The target is protein-L-isoaspartate O-methyltransferase from Halarsenatibacteraceae.

Target sequence: MREKYRQAREEMIENQLKRRGIDDGKILEAFRQVPRHEFVPEKNRHKAYRDHPLPIGEEQTISQPYIVAYMMEKIKPEGDNRLLEVGSGCGYVLALLAEIAAEVYGVERRSSLVEMSRKNLKDLGYDLEIKHGDGTRGWSEKSPFDGIIVSAAAGKIPDHLKKQLAIGGRMIIPISRKVFQQQLVLVKRTGGGRYDTRKLNPVRFVPLLEGKE

Starting nanobody, numbered sequentially along its chain: QVQLQESGGGLEQAGDSLRLSCAASGLTFGSYISGWFRQAPGKEREFVAYIIEISGSTYYTNSVKGRFTISRDNAKNTVYLQMNSLKPEDTAVYYCARVLLGMAVDPDDNNLYWGQGTQVTVSS

Folding the sequences together gives this model.
């Protein structure tokens, strides 16, 4: 049976991703396979493929498709990778990562979002582990990670997350500089205790909060 | 499309109180932060306070902590700044701002919206 939103999703890929320079075939195919509209409340599904974030409840959003694709390109996911998303929200980015990588893990601080994301993912045939926990502490029992995506802004790069990168691993994280001034930072672990950092594009994400709810 | 309208500015004496309001219209879907900035003559615009609209969490610059309170009435789409114990140093044009979360900042459309400003003058 043909999917109701397939044309809108193909237009999103063409007009929002490819047109802006996203050209990694694995990432583009992941966006083609994952039905974004299934991760938003029913009343907003007709807006799911617009070039904007949408509210998903619990003070959280499903991010703009472009910024998600851009962040995924920066961590360079591969099929044999072990990946972590901090601030997994509704599970959309987890599903995208699972189309590429062997092991995908999420940490989400709000129990209601953990429940929502588990349901969304199971309904679509994804079997992924999500921890209800403090995102600033990562998931040490599943580390090291080849890639970490942080979908919330921190005041500084959390030490726990840096230490959970495999050598050669990459983390993409928004860092707050001033109010309403956040910049993506790419962190690459180059050795034991050695890291390279690079400032990237300005962005705006929800704050990364300590603790869990 | 989103428009913000401040009101409530005026001339006050030091030690007095004043309440600013910022009504939002033309709203779209999304999660927002609302806030207040101010610009004194010859100075850069500086952050005063913000509130995360859905959670109600608030943040203040150090010079106003304990004197100013930001709040929001979600039903009216209005954010307030209650300014108590005013000082001459609080004299500035106050701007409300609203920003959509979860996206890249685009030079042409960064989903950061500003009001036109309201003057607050505090005399000794």
């Amino acid at each position: 049976m043909r999917e109701k939103y397939r044309q809108a999703r193909e237009e999103m890929i063409e007009n929002q991703l490819k047109r802006r320079g996203i050209d990694d075939g694995k990432i583009l195919e992941a966006f083609r396979q994952v039905p974004r509209h299934e991760f938003v409340p029913e009343k907003n599904r007709h807006k799911a493929y617009r070039d904007h974030p949408l509210p998903i409840g619990e003070e959280q959003t499903i991010s703009q498709p472009y910024i998600v694709a851009y962040m995924m390109e920066k961590i360079k996911p591969e099929g044999d990778n072990r990946l972590l998303e901090v601030g997994s929200g509704c599970g959309y980015v987890l599903a995208l990562l699972a189309e590429i990588a062997a092991e995908v893990y999420g940490v989400e601080r709000r129990s209601s979002l953990v429940e929502m994301s588990r349901k969304n993912l199971k309904d679509l045939g994804y079997d992924l582990e999500i921890k209800h926990g403090d995102g600033t502490r990562g998931w040490s029992e599943k580390s090291p990670f080849d890639g970490i995506i942080v979908s919330a802004a921190a005041g500084k790069i959390p030490d726990h997350l840096k230490k959970q990168l495999a050598i050669g691993g990459r983390m993409i994280i928004p860092i707050s500089r001033k109010v309403f001034q956040q910049q993506l930072v790419l962190v690459k672990r180059t050795g034991g205790g050695r890291y390279d950092t690079r400032k990237l594009n300005p962005v705006r994400f929800v704050p990364l909060l300590e603790g869990k709810e | 499309q989103v428009q913000l309208q401040e009101s409530g500015g005026g001339l006050e004496q030091a030690g007095d109180s004043l309440r600013l309001s910022c009504a939002a219209s033309g709203l779209t879907f999304g999660s927002y932060i609302s806030g207040w900035f101010r610009q004194a003559p010859g100075k850069e615009r500086e952050f005063v306070a913000y509130i995360i609209e859905i959670s109600g969490s608030t943040y203040y610059t150090n010079s106003v902590k304990g004197r100013f309170t930001i709040s929001r009435d979600n039903a009216k789409n209005t954010v307030y700044l209650q300014m108590n114990s005013l000082k001459p140093e609080d004299t500035a044009v106050y701007y409300c701002a609203r920003v959509l979360l979860g996206m890249a900042v685009d030079p042409d459309d960064n989903n950061l919206y500003w009001g036109q400003g309201t003057q607050v003058t505090v005399s000794s």

All structures and binding effects described here come from computational predictions, with none measured.

## Candidate 1: G102->N

Nanobody G102, in the CDR3 loop, forms backbone hydrogen bonds with target Q64 and R204. What does an asparagine side chain do here?

Prediction: The effect is neutral, and the starting design remains the running best. N102 keeps those bonds, touches target P53, S63 and F205, and hydrogen-bonds to T61 and the V206 backbone. The cost of burying a polar group may offset these gains.

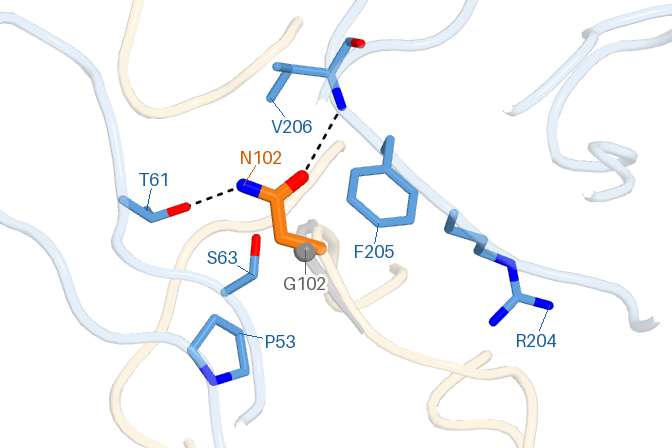
G102->N, with the old residue gray, the new one orange, and target residues including T61, S63 and F205 blue. Each close-up shows one of several predicted models, with close polar atoms joined by dashes; a bond that most other predictions lack is treated as absent in the text.

## Candidate 2: V105->A

V105 lies against target P202, V203 and R204, bonded backbone to backbone with P202. Does trimming it to alanine matter?

Prediction: Modelled affinity holds level, and valine stays. Alanine keeps the same partners, suggesting that the backbone does much of the work here.

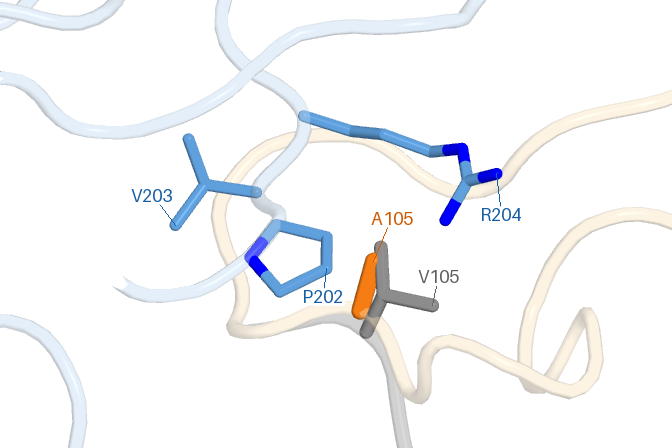
V105->A beside target P202, V203 and R204.

## Candidate 3: M103->D, N110->D, L112->E

M103 touches target P53 and Q64 and bonds to the R204 backbone. N110 also hydrogen-bonds to target R204, while L112 contacts it and F180. How do three acidic residues fare?

Prediction: The candidate scores below the running best and is dropped. The model finds no reliable binding arrangement, so contacts cannot explain why. Acids might seem suited to arginine, but replacing hydrophobic residues with clustered charges could be costly.

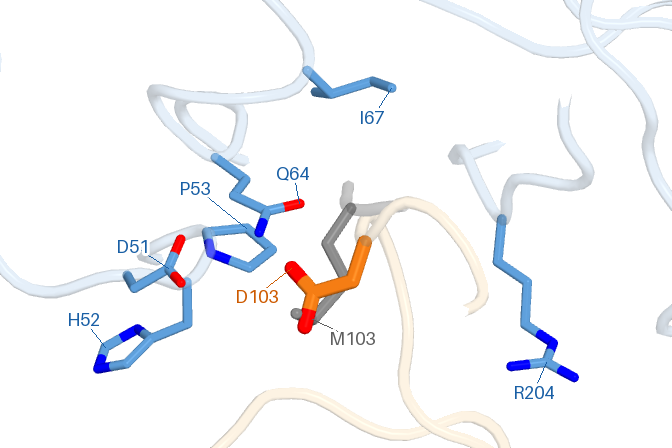
M103->D with target P53, Q64 and R204.

## Candidate 4: F29->D

In CDR1, F29 rests against target K47, H52, L54 and P55. What happens when its ring gives way to aspartate?

Prediction: Computed affinity rises, making this the running best. D29 trades the ring's contacts for a salt bridge to target K47, and nanobody L100 gains contact with target H52. The charge pair may help, though removing the bulky ring could matter as much.

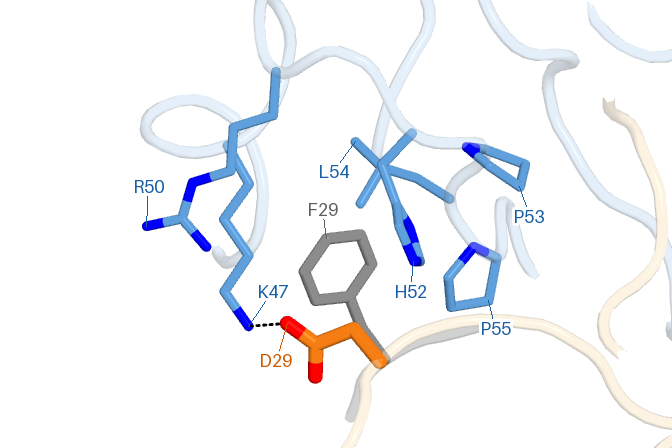
F29->D near target K47, H52 and P55.

## Candidate 5: V99->A

V99, in CDR3, sits against target F180 and R204. How does the smaller alanine compare?

Prediction: The effect is strongly positive, and A99 joins D29 in the running best. Alanine keeps both partners, and nanobody A97 now reaches target F180 too. Less bulk probably lets that ring settle against the base of the loop.

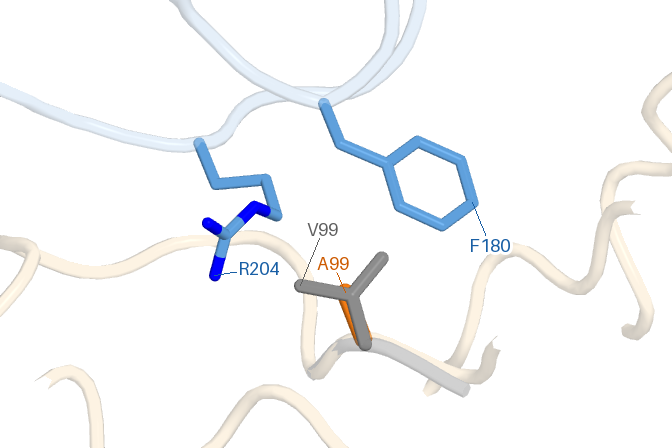
V99->A beside target F180 and R204.

## Candidate 6: A104->M

A104 touches target Y66 and makes a backbone hydrogen bond to Q64. What comes of extending it to methionine?

Prediction: Expected affinity is about the same, so alanine stays. Methionine adds target I67, Y70 and N201, but nanobody D109 loses the salt bridge it makes to target R204 in the running best. The changes may cancel.

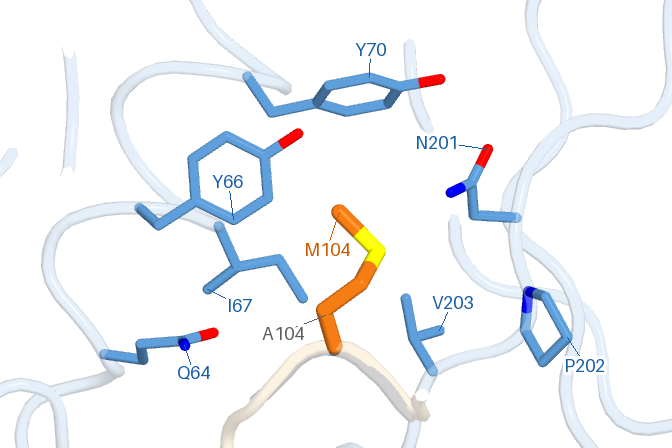
A104->M among target Y66, I67, Y70 and N201.

## Candidate 7: L100->F, A104->L, V105->L

L100 meets target H52 and P53, A104 meets target Q64 and Y66, and V105 follows target P202 to R204. What if all three grow?

Prediction: By the model, this candidate is much less likely to bind and is set aside. L104 gains target I67, Y70 and N201, but target R204 loses its backbone bond to nanobody M103 and its salt bridge to D109. The combined bulk may push the loop out of alignment.

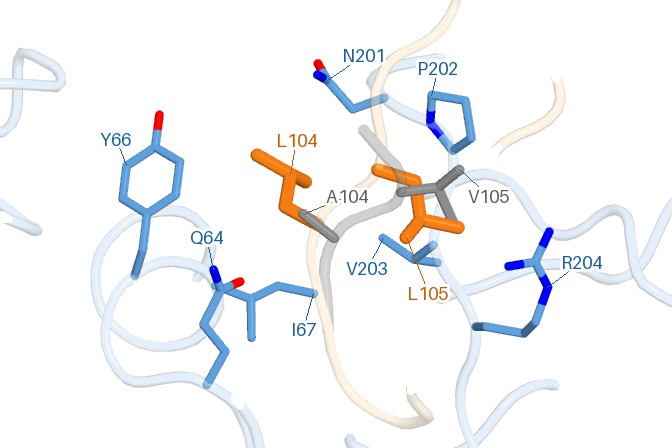
A104->L and V105->L with target Y66, P202 and R204.

## Candidate 8: S31->M, G102->M, V105->T

S31 touches target T61, G102 bonds to target Q64 and R204, and V105 follows target P202 to R204. How do two methionines and a threonine fit?

Prediction: Modelled affinity falls sharply, and none is kept. The backbone bonds survive, M102 adds target P53, S63, F205 and V206, and T105 adds hydrogen bonds. Nanobody L100 loses target H52, but the contacts do not readily explain so large a drop.

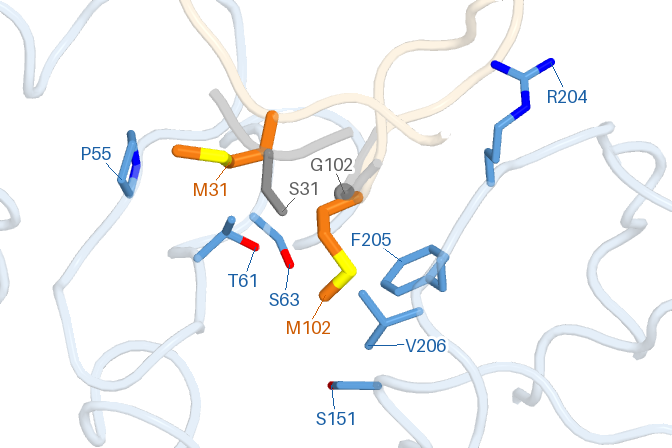
G102->M and S31->M near target T61, S63 and F205.

## Candidate 9: G102->N

G102 still holds target Q64 and R204 through its backbone. Does asparagine behave differently with nanobody D29 and A99 in place?

Prediction: Again there is little change, and the running best stands. N102 bonds to target T61 and the V206 backbone and touches S63 and F205, so it seems to fit without a net benefit.

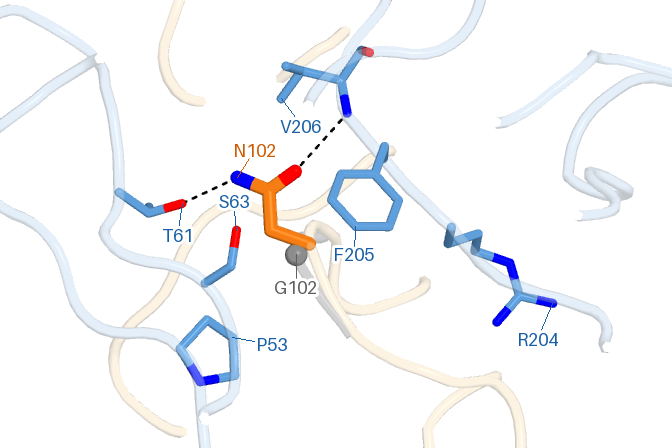
G102->N with target T61, S63, F205 and V206.

## Candidate 10: Y50->F, S55->T, G102->Y

In CDR2, Y50 contacts target V179 and S55 grazes target E59. What if both change while G102, bonded to target Q64 and R204, becomes tyrosine?

Prediction: The effect is strongly negative, so the set is discarded. The nanobody shifts, Y102 touches target Q64 without glycine's backbone bonds, and the salt bridge to target K47 breaks. Tyrosine is plausibly too large, though its effect is not isolated.

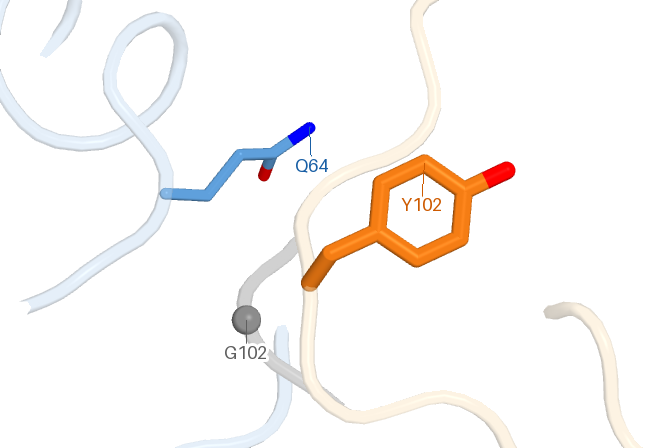
G102->Y near target Q64, with the old binder laid onto the new pose.

## Candidate 11: Y50->W, G102->L, M103->W

Y50 leans on target V179, while G102 and M103 engage target P53, Q64 and R204. What do larger hydrophobic residues do?

Prediction: The candidate scores far below the running best and goes no further. No dependable complex emerges, so crowding at the centre of CDR3 is only a guess.

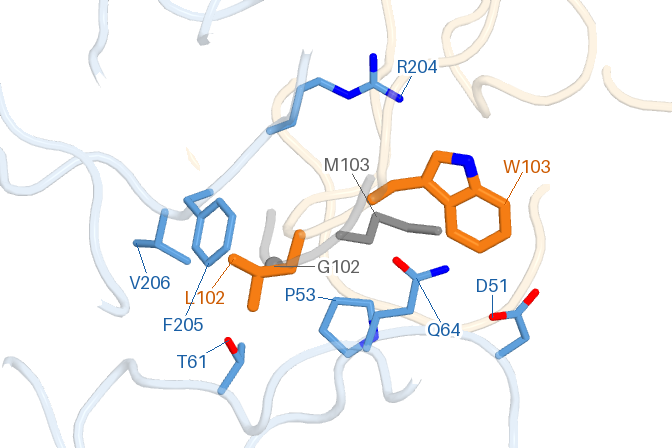
M103->W and G102->L with target P53, Q64 and R204.

## Candidate 12: S55->Y, A99->I, G102->Q

S55 skims target E59, A99 contacts target F180 and R204, and G102 bonds to target Q64 and R204. How does lengthening all three play out?

Prediction: Computed affinity falls steeply, leaving the running best unchanged. Y55 reaches target P207 and L209, and Q102 adds hydrogen bonds to target S63, S151 and V206. However, nanobody A97 loses target F180, and I54 loses target E59 and Q60. Renewed bulk at 99 may undo alanine's benefit, although the other substitutions could contribute.

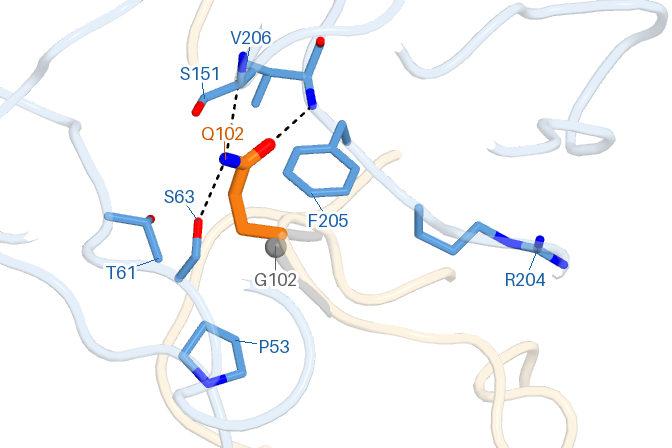
G102->Q among target S63, S151 and V206.

## Candidate 13: D29->L, I33->M, G102->N

D29 pairs with target K47, I33 touches target F180, and G102 bonds to target Q64 and R204. What happens when asparagine comes with two CDR1 changes?

Prediction: The model rates this candidate more likely to bind, and all three substitutions enter the running best. L29 exchanges the salt bridge for contact with target P55, M33 stays on target F180, and N102 again bonds to target T61 and V206. Asparagine alone was neutral, which points to the CDR1 changes or to the combination. Leucine may suit proline's nonpolar ring, and flexible methionine may adapt to phenylalanine.

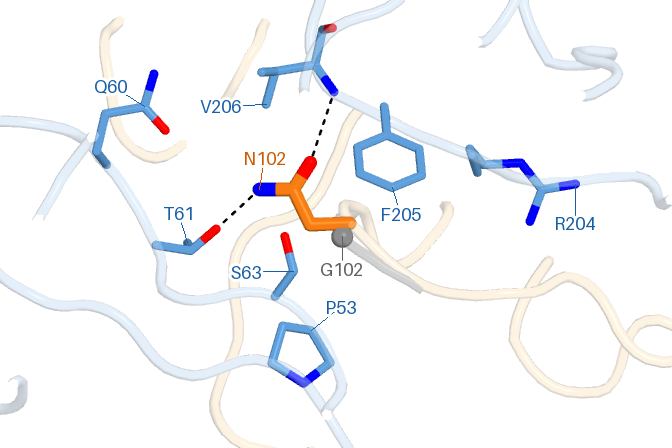
G102->N beside target T61, S63 and V206.

## Candidate 14: L29->F, I54->V, M103->P

L29 touches target P55, I54 touches target E59 and Q60, and M103 contacts target P53 and Q64 while bonding to R204. How does this trio of replacements fare?

Prediction: Expected affinity falls a long way, and the trio is dropped. The nanobody repositions, with F29 on target H52, V54 on target P55, and P103 only brushing target Q64. Proline has no backbone NH to donate, a likely reason the bond to target R204 disappears.

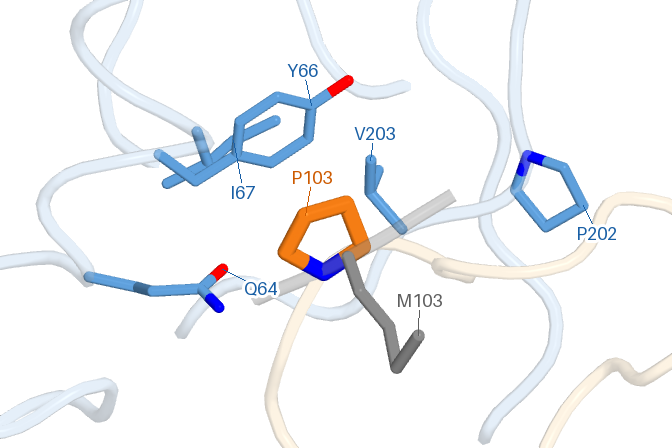
M103->P near target Q64, Y66 and V203, with the old binder laid onto the new pose.

## Candidate 15: L112->M

L112 rests on target F180. Does methionine make a difference?

Prediction: The effect is negative, so leucine stays. M112 still touches target F180, but nanobody D109 loses its salt bridge to target R204. That loss may matter here because little compensates for it.

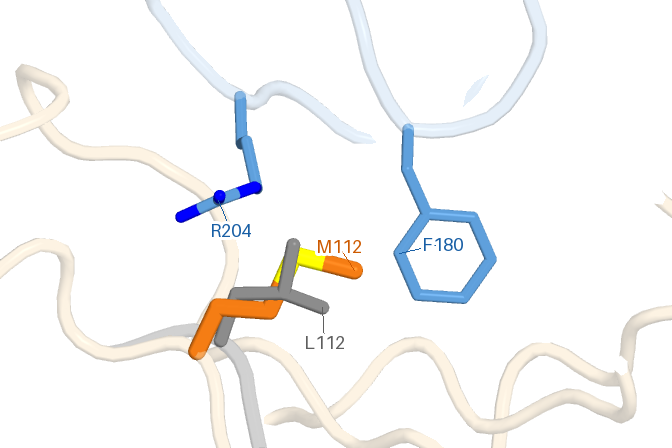
L112->M beside target F180 and R204.

## Candidate 16: L29->E, Y50->F, A104->F

L29 contacts target P55, Y50 contacts target V179, and A104 meets target Q64 and Y66. What do a glutamate and two phenylalanines bring?

Prediction: This set scores far below the running best and is not kept. E29 forms a salt bridge with target K47, and F104 spreads onto target I67, Y70, L184, N201 and V203. As with methionine and leucine at 104, nanobody D109 loses its bridge to target R204. Bulk here may disturb the loop, though the blame cannot be assigned to one substitution.

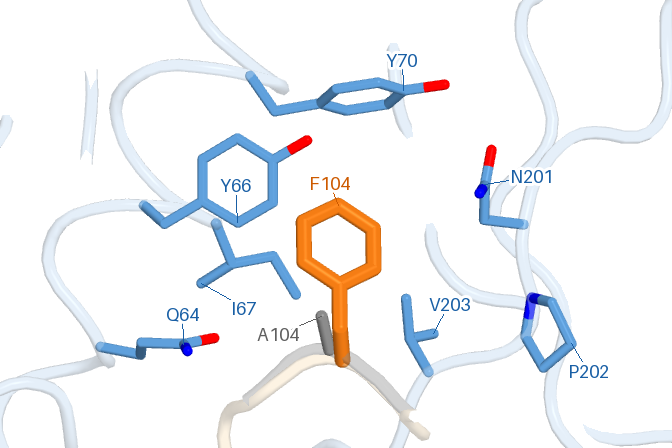
A104->F among target Y66, I67, Y70 and N201.

## Candidate 17: I54->P

I54 lies against target E59 and Q60. How does CDR2 respond to proline?

Prediction: Modelled affinity hardly moves, and isoleucine stays. P54 keeps only target E59, while nanobody S31 gains a hydrogen bond to target T61 and N102 switches one from target T61 to S63. These small adjustments seem to balance.

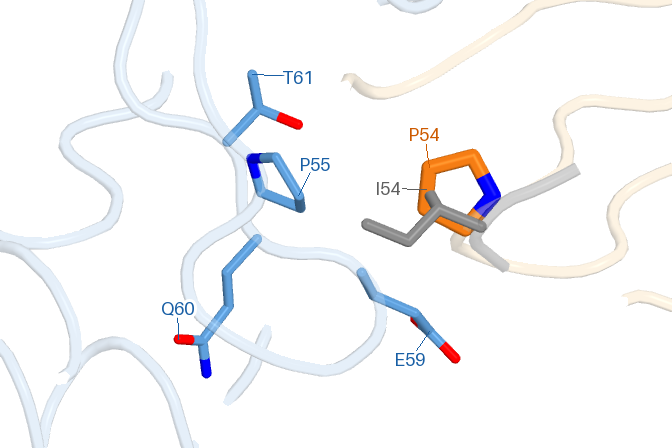
I54->P near target E59, Q60 and T61.

## Candidate 18: M103->Y

M103 touches target P53 and Q64 and pairs with the R204 backbone. What does tyrosine change?

Prediction: Binding becomes less likely in the model, so methionine stays. Y103 keeps those contacts and adds a hydrogen bond to target R204, but nanobody N102 loses its bond to target T61. The rigid ring may unsettle its neighbour.

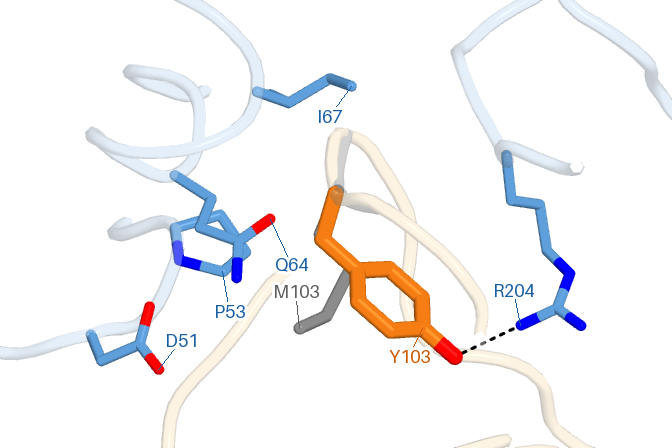
M103->Y with target P53, Q64 and R204.

## The final design and what the target wants

Candidate 13 is the overall best, with predicted binding far above the start. Its net substitutions are F29->L, I33->M, V99->A and G102->N.

Final sequence: QVQLQESGGGLEQAGDSLRLSCAASGLTLGSYMSGWFRQAPGKEREFVAYIIEISGSTYYTNSVKGRFTISRDNAKNTVYLQMNSLKPEDTAVYYCARALLNMAVDPDDNNLYWGQGTQVTVSS

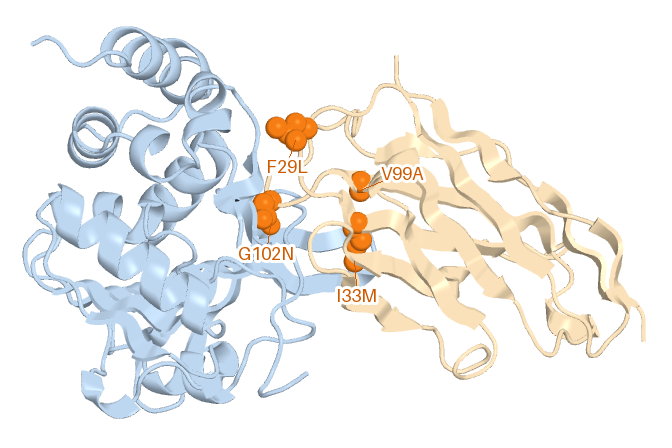
The final complex, with the target pale blue, the binder pale orange, and side chains that differ from the start as orange spheres.

The predictions favor a CDR3 whose backbone at 102 to 105 hydrogen-bonds to target Q64, P202 and R204, supported by a salt bridge from nanobody D109 to target R204. This stretch suits glycine or asparagine at 102, methionine at 103, alanine at 104 (methionine is tolerated), and valine or alanine at 105.

Target V179 and F180 call for a hydrophobic cradle, supplied by nanobody M33, F37, F47, Y50, A97, A99 and L112. A small residue at 99 gives the largest predicted gain from a single substitution, and leucine is preferred to methionine at 112. At 29, both aspartate and leucine appear in improved designs, so the salt bridge there seems optional.

The predictions discourage aromatic residues at 102 to 104, proline at 103, and clustered acids in CDR3, although most of that evidence comes from combined substitutions. Extra contacts alone often fail to raise predicted affinity, so they are worth pursuing only while the loop's backbone bonds and the fit around target F180 stay intact.